# An antibody Fv against a colicin-like immunity protein

The target is the self-protective colicin-like immunity protein from Bacillota: MYHQDWVMRQIEMMVKMIAKLIFKKDNIQFNVSDESNSLEIHRLYERLVDLINQLRLNEAENILFEEINNSDLIYIEVAMDFYDRLNKLSDEELEIGNFTREEVKLGLEDVLKLYNINLTI

The starting antibody Fv is: VH: QVQLVQSGAEVKKPGASVKVSCKASGYTFNIDYMEWVRQAPRQGLEWMGEILMLFDETRLNQKFKDRVTMTRDTSTSTVYMELSSLRSEDTAVYYCARDYFFIEMAYWGQGTLVTVSS VL: DIVMTQTPLSLSVTPGQPASISCRSSQSLLSDSDDDYLYWYLHKPGQPPQLLIYEATNRYSGVPDRFSGSGSGTDFTLKISRVEAEDVGVYYCMQSYDDSPTFGGGTKVEIK

A model of the two together, with the target as the first chain:
Amino acid sequence: MYHQDWVMRQIEMMVKMIAKLIFKKDNIQFNVSDESNSLEIHRLYERLVDLINQLRLNEAENILFEEINNSDLIYIEVAMDFYDRLNKLSDEELEIGNFTREEVKLGLEDVLKLYNINLTI
Amino acid sequence: QVQLVQSGAEVKKPGASVKVSCKASGYTFNIDYMEWVRQAPRQGLEWMGEILMLFDETRLNQKFKDRVTMTRDTSTSTVYMELSSLRSEDTAVYYCARDYFFIEMAYWGQGTLVTVSS
Amino acid sequence: DIVMTQTPLSLSVTPGQPASISCRSSQSLLSDSDDDYLYWYLHKPGQPPQLLIYEATNRYSGVPDRFSGSGSGTDFTLKISRVEAEDVGVYYCMQSYDDSPTFGGGTKVEIK
């Protein structure tokens, strides 16, 4: 139970790093009211949030990877918001959704690989 | 060790363009910006813009956005800043600078003097 | 744009004496994570600028401990506890709080 806190902190650190380095923000927060984004991106975001609220976590992650367009940075922002939301779930909520904290980290790392992002010094 | 090496000094006429290069070496981290800063004679430092090499994303100072183009060549780890429609007030030393993680402009190139004169 | 105001414009300092440079921003530079996006650079004659202090208070690697940064929000100070000949140059504060970094006007430090 307590070593899951270290994995949660690693996820938090990775999301914060991407937010600060790419988006120049302290925290990732996808802006649903930004009219410059396409309706498709807004619909994807709202669908993902709705599935997370229902704890349908594997379905949500599958949809994210199906829809992600690795040539457009806005999808990184949606993905970071997504994994930040998963990481804020309790271990019990993750378990109900057939997910683990380690799987949140692995999914986040897969997004970074998809975009060829290297955070190692 | 981290090094930023810029192209040599340029002399240009008003209305021309100049393209300054900045070659980076000595690090493997690939998710930070290369910054461009200039200093006109007897003046302070002025930020011109930045480019994220991995994604070819740029942010430009509004003052220059119609005259500045920033590009990169990832195979040579080189970024370029091109300033068009040069005026005498564009005479300055142009620096590239690179972030180190969250730390802005931690590494600086040697500077490139651009002189614009009739 | 965030306006950065430095005072004084110049300092003439006896070697070994302290120096203090003020920087004020037109809006708060304090982030939601309690970091101030304020930087100090030294531009020595004949050299490119060099980073001294990042995030208001953190001394960059290799910078002597006689340099210290303090302040938060809109008011920031760089202190040099004992000025040395190698400290001559123009000191700039810079903000990176928003998408358009801006520098202060500079403070020239000289030895008298």

The site includes a nonpolar target surface (Leu21, Ile22, Leu73, Ile76, Tyr115, Ile117) and a charged stretch (Lys16, Lys20, Lys24, Asp26). Residues are numbered sequentially along each chain. Every structure and binding outcome here is computed, not measured.

## Around target Leu21 and Leu73

True or false: compared with the start, heavy-chain Y33W + D56G with light-chain S33D + Y97R changes binding very little. False; predicted binding improves, and this becomes the working design.

Heavy-chain Trp33 lies against target Lys24 as the tyrosine did, but its backbone hydrogen bond moves from target Ile22 to Leu21. Light-chain Asp33 gains a salt bridge to target Lys16, despite sitting near the target's like-charged Asp26. The other two positions make no lasting contact, and no swap can be credited alone.

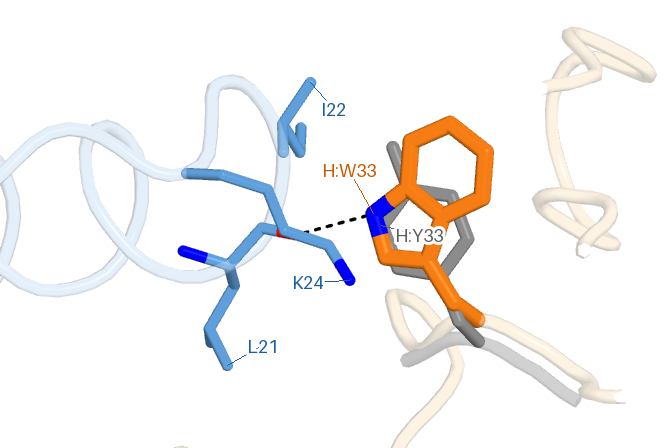
Heavy-chain Y33W beside target Leu21, Ile22 and Lys24, with the old side chain gray, the new one orange and target residues blue. Throughout, dashed lines are the polar contacts of just the one model drawn; the discussion ignores those that don't recur across predictions.

Does heavy-chain F29S + E57N + T58I + F102L hurt binding? No, it is predicted to help, and all four swaps join the working design.

In CDR-H3, Leu102 touches target Leu21 as well as Lys20. Heavy-chain Ser29 gives up packing against target Leu21 and Leu119, while heavy-chain Asn57 still meets target Leu73 and position 58 stays out of contact. Heavy-chain Leu52 and Phe55 gain contacts along target Ser71 to Leu73, so repacking may offset the lost ring.

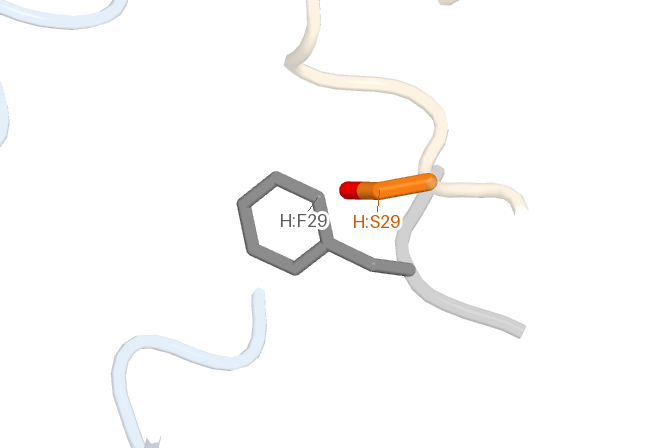
Heavy-chain F29S, with the old binder laid onto the new pose and no target residue close enough to draw.

Does heavy-chain L54G + F55T + D99W with light-chain D35Y bring stronger binding? No, predicted binding weakens sharply, and the variant is dropped.

No reliable pose emerges, so only the old contacts offer clues. The swaps remove the heavy-chain Phe55 ring from target Leu73 and Tyr115, along with two salt bridges: heavy-chain Asp99 to target Lys24 and light-chain Asp35 to target Lys20. Any of these losses could matter.

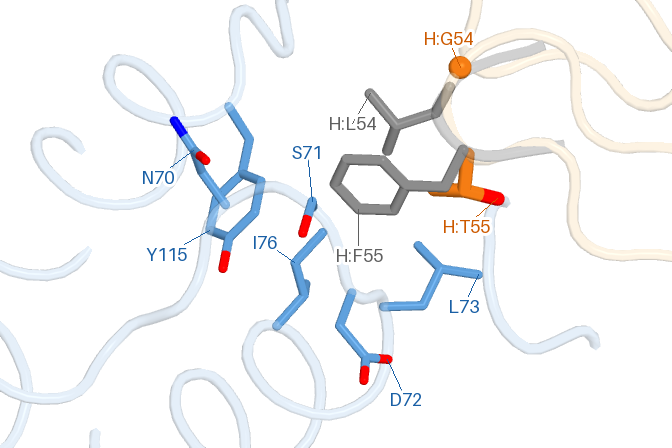
Heavy-chain F55T + L54G laid onto the earlier pose, near target Leu73, Ile76 and Tyr115.

Would heavy-chain I31V + W33H + N57P + F101G help or hurt? Neither, really, in the prediction, so the working design stands.

Heavy-chain His33 hydrogen-bonds to the backbone of target Leu21 and Ile22, and heavy-chain Val31 packs against both. This may balance what Pro57 and Gly101 on that chain give up against target Leu73, Met17 and Ile121.

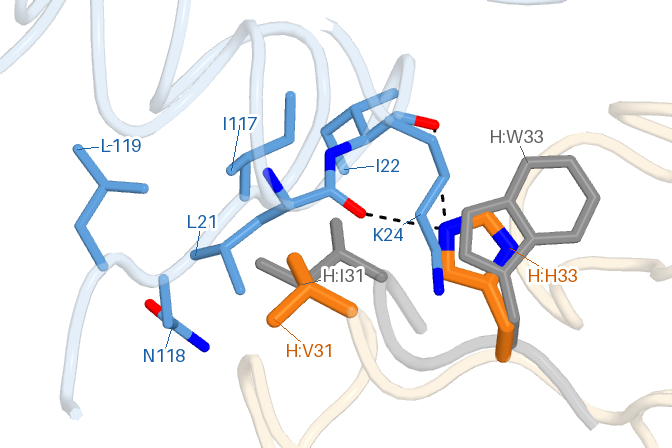
Heavy-chain I31V + W33H near target Leu21, Ile22, Lys24 and Ile117.

How would you characterise the impact of heavy-chain I31V + W33Y + F101G + L102P? The modelled bound state is destabilised, and the swaps are discarded.

Two swaps recur from the neutral variant, which casts suspicion on the others without proving anything. Heavy-chain Tyr33 bonds to the backbone of target Ile22 instead of Leu21, and heavy-chain Pro102 loses target Leu21 and may constrain its loop.

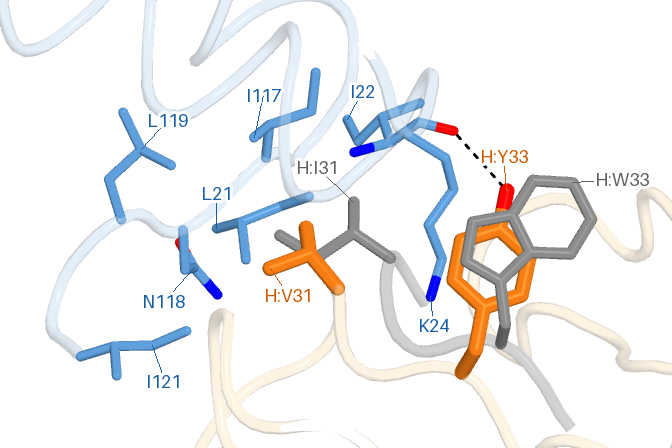
Heavy-chain I31V + W33Y near target Leu21, Ile22, Lys24 and Ile117.

## The charged stretch and its neighbours

Can you tell whether heavy-chain R59P + F101R with light-chain D32S + D33N improves or worsens binding? It worsens predicted binding and is not kept.

Neutral light-chain Asn33 loses the salt bridges to target Lys16 and Lys20, and light-chain Ser32 lets go of target Asp26. Heavy-chain Pro59 loses a hydrogen bond to the target's Phe23 backbone, while heavy-chain Arg101 only grazes a nonpolar patch that phenylalanine covered. The cost may be shared.

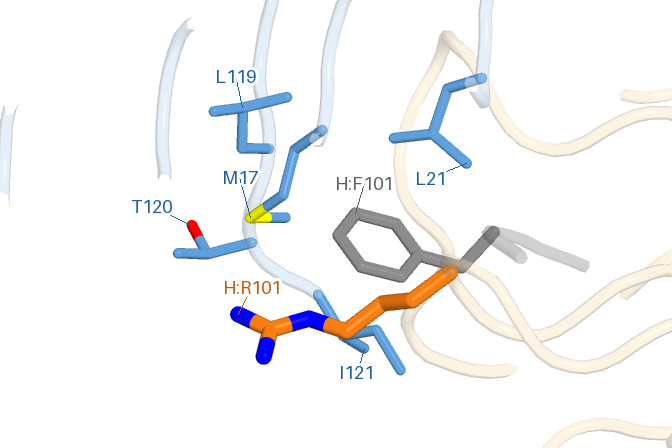
Heavy-chain F101R near target Met17, Leu21, Thr120 and Ile121.

True or false: heavy-chain N57Y with light-chain D32Y + D35I + R97K changes binding very little. False; predicted binding deteriorates greatly, and the working design stays.

The variant cannot be placed with confidence. Previously, light-chain Asp32 hydrogen-bonds to target Asp26 and Asn27, while light-chain Asp35 and Arg97 pair with target Lys20 and Asp26, respectively. Bulkier, less polar replacements for the aspartates plausibly suit this charged surface poorly.

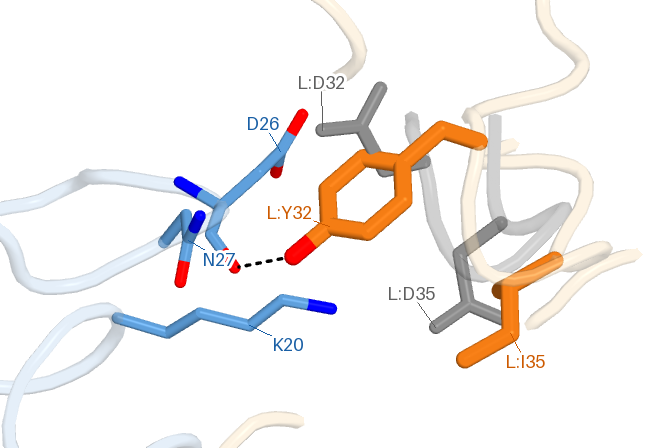
Light-chain D32Y + D35I near target Lys20, Asp26 and Asn27.

Does heavy-chain E50S hurt binding? No, predicted binding is essentially unchanged, and the working design keeps its glutamate.

Serine forfeits a salt bridge to target Lys24. Heavy-chain Asp99 and Glu104 also pair with that lysine, which probably makes a third acid dispensable.

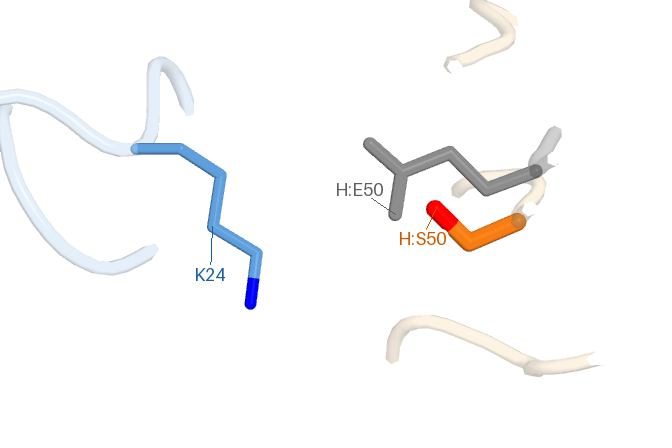
Heavy-chain E50S beside target Lys24.

Does heavy-chain L52M + L54I + F55R + L102H bring stronger binding? No, predicted binding is far weaker, and the variant is set aside.

There is no trustworthy pose to inspect. Arginine replaces the ring lying against target Leu73 and Tyr115, and histidine replaces the leucine against target Lys20 and Leu21. Both add polarity where nonpolar packing seems useful.

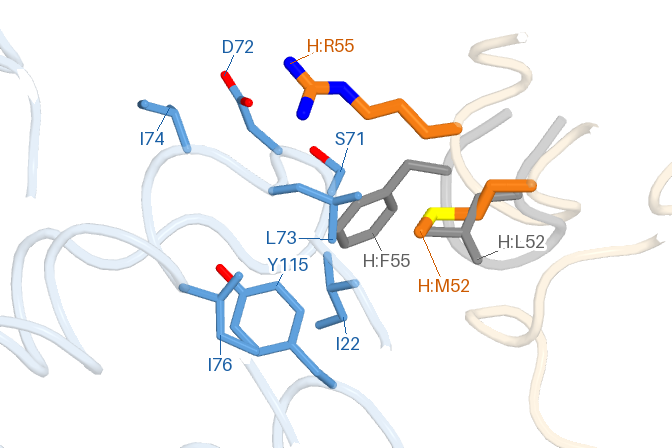
Heavy-chain F55R + L52M near target Ile22, Leu73, Ile76 and Tyr115.

Would light-chain S31M help or hurt the interaction? It is predicted to hurt, so serine stays.

Serine only brushes target Asp26, whereas methionine presses against it. A greasy side chain may screen that carboxylate from water without compensation. Some CDR-H2 packing along target Ser71 to Leu73 also disappears.

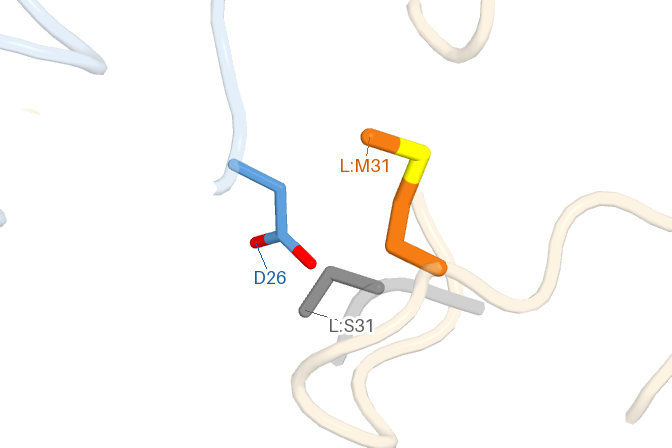
Light-chain S31M beside target Asp26.

What is the impact of heavy-chain E50D + R59K with light-chain D33Y + Y37E on the bound state? It is destabilised in the model, and nothing carries forward.

Both heavy-chain replacements still reach target Lys24. Light-chain Tyr33 loses the salt bridges to target Lys16 and Lys20. Light-chain Glu37 pairs with that same Lys20, but trades a hydrogen bond to target Asp26 for a likely repulsion.

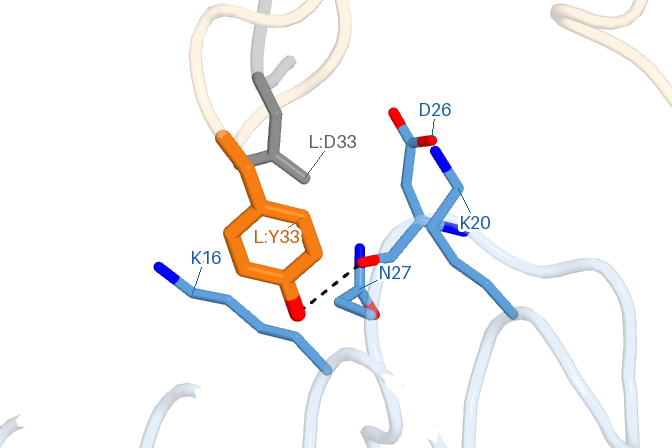
Light-chain D33Y near target Lys16, Lys20, Asp26 and Asn27.

## CDR-H2 and the CDR3 loops

Can you tell whether heavy-chain F55Y improves or worsens binding? It worsens computed binding, so phenylalanine remains.

Tyrosine keeps target Leu73 and Tyr115 and even hydrogen-bonds to the latter's backbone, but loses target Asn70 to Asp72. Accommodating a hydroxyl on this largely nonpolar surface may cost more than the bond returns.

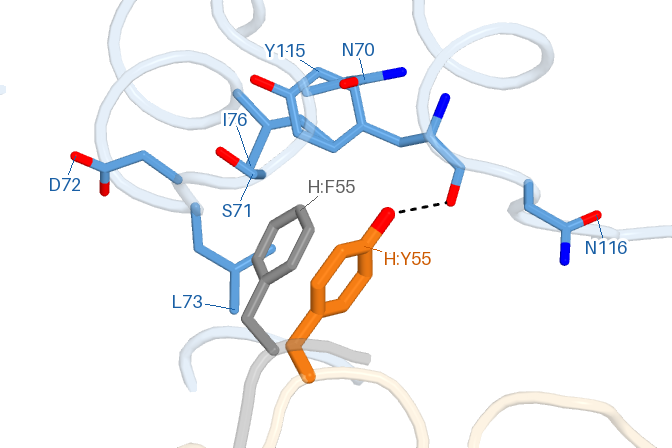
Heavy-chain F55Y near target Asn70, Ser71, Asp72, Leu73 and Tyr115.

True or false: heavy-chain D99P + F101Y + L102H with light-chain S31T changes binding very little. False; predicted binding deteriorates, and the variant is dropped.

Target Lys24 loses its salt bridges to both heavy-chain Asp99 and Glu104. Heavy-chain Tyr101 and His102 surrender most of their packing against target Leu21, while light-chain Thr31 leans on target Asp26. A disrupted CDR-H3 is a plausible cause.

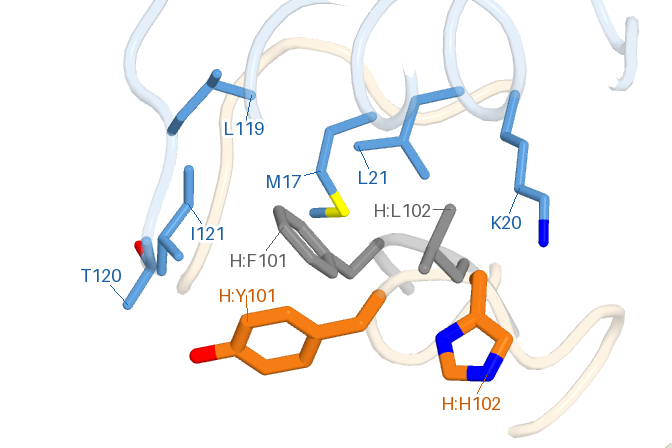
Heavy-chain F101Y + L102H near target Met17, Lys20, Leu21 and Thr120.

Does heavy-chain L54S hurt binding? No, expected binding is about the same, and leucine is retained.

Leucine only skims target Leu73, Ile76 and Tyr115, so little seems lost when serine falls out of contact. CDR-H2 packing along target Ser71 to Leu73 disappears here too, suggesting that this loss alone does not explain earlier setbacks.

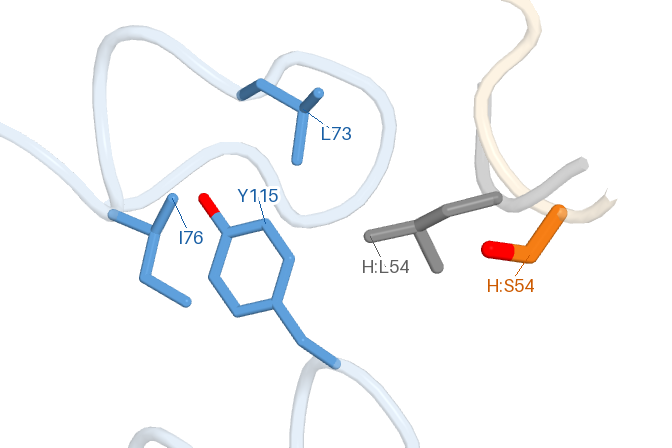
Heavy-chain L54S near target Leu73, Ile76 and Tyr115.

Does light-chain P101Y bring stronger binding? Yes, stronger binding is predicted, and the swap enters the working design.

This CDR-L3 proline makes no lasting contact, whereas tyrosine reaches target Lys24 with a hydrogen bond. Heavy-chain Leu52 and Phe55 also gain packing against target Ile22. The swap alone earns the credit, whether through the new bond, the repacking or both.

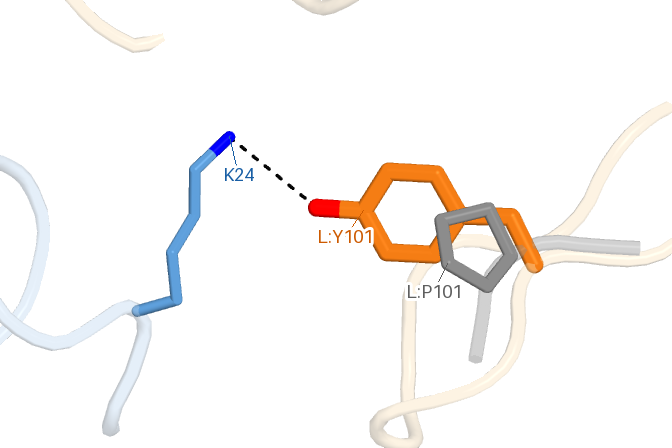
Light-chain P101Y beside target Lys24.

## The whole interface

The best design overall is: VH: QVQLVQSGAEVKKPGASVKVSCKASGYTSNIDWMEWVRQAPRQGLEWMGEILMLFGNIRLNQKFKDRVTMTRDTSTSTVYMELSSLRSEDTAVYYCARDYFLIEMAYWGQGTLVTVSS VL: DIVMTQTPLSLSVTPGQPASISCRSSQSLLSDDDDDYLYWYLHKPGQPPQLLIYEATNRYSGVPDRFSGSGSGTDFTLKISRVEAEDVGVYYCMQSRDDSYTFGGGTKVEIK

It carries heavy-chain F29S + Y33W + D56G + E57N + T58I + F102L and light-chain S33D + Y97R + P101Y. Its predicted binding is far better than the start's, with moderate confidence in the modelled interface.

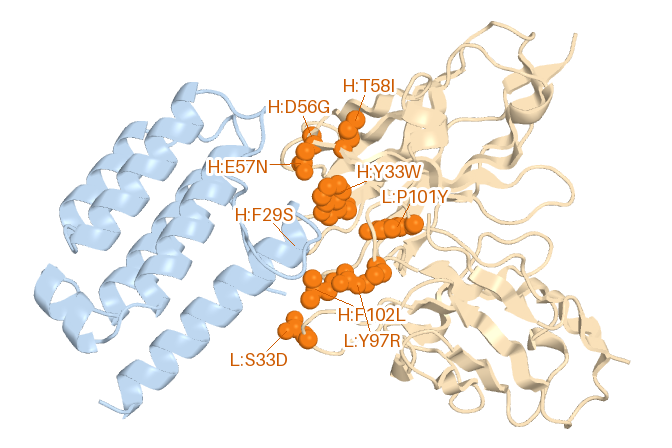
The final complex, with the target pale blue, the binder pale orange and side chains that differ from the start as orange spheres.

On the nonpolar surface, the predictions favor hydrophobic heavy-chain side chains: Ile31, Trp33 and Leu102 around target Leu21, and heavy-chain Phe55 against target Leu73 and Tyr115. The evidence is most direct for that phenylalanine, where even tyrosine does worse.

On the charged stretch, they favor complementary partners. Target Lys24 takes heavy-chain Asp99 and Glu104 plus a hydrogen bond from light-chain Tyr101. Light-chain Asp33 pairs with target Lys16 and Lys20, and light-chain Arg97 with target Asp26. Of these, only the tyrosine is tested alone.

Heavy-chain positions 50 and 54 each tolerate serine. The predictions argue against added polarity at heavy-chain 55 and methionine at light-chain 31. Less certainly, since the evidence comes from combined swaps, they discourage replacing heavy-chain Asp99 or Leu102, or light-chain Asp32, Asp33 or Asp35.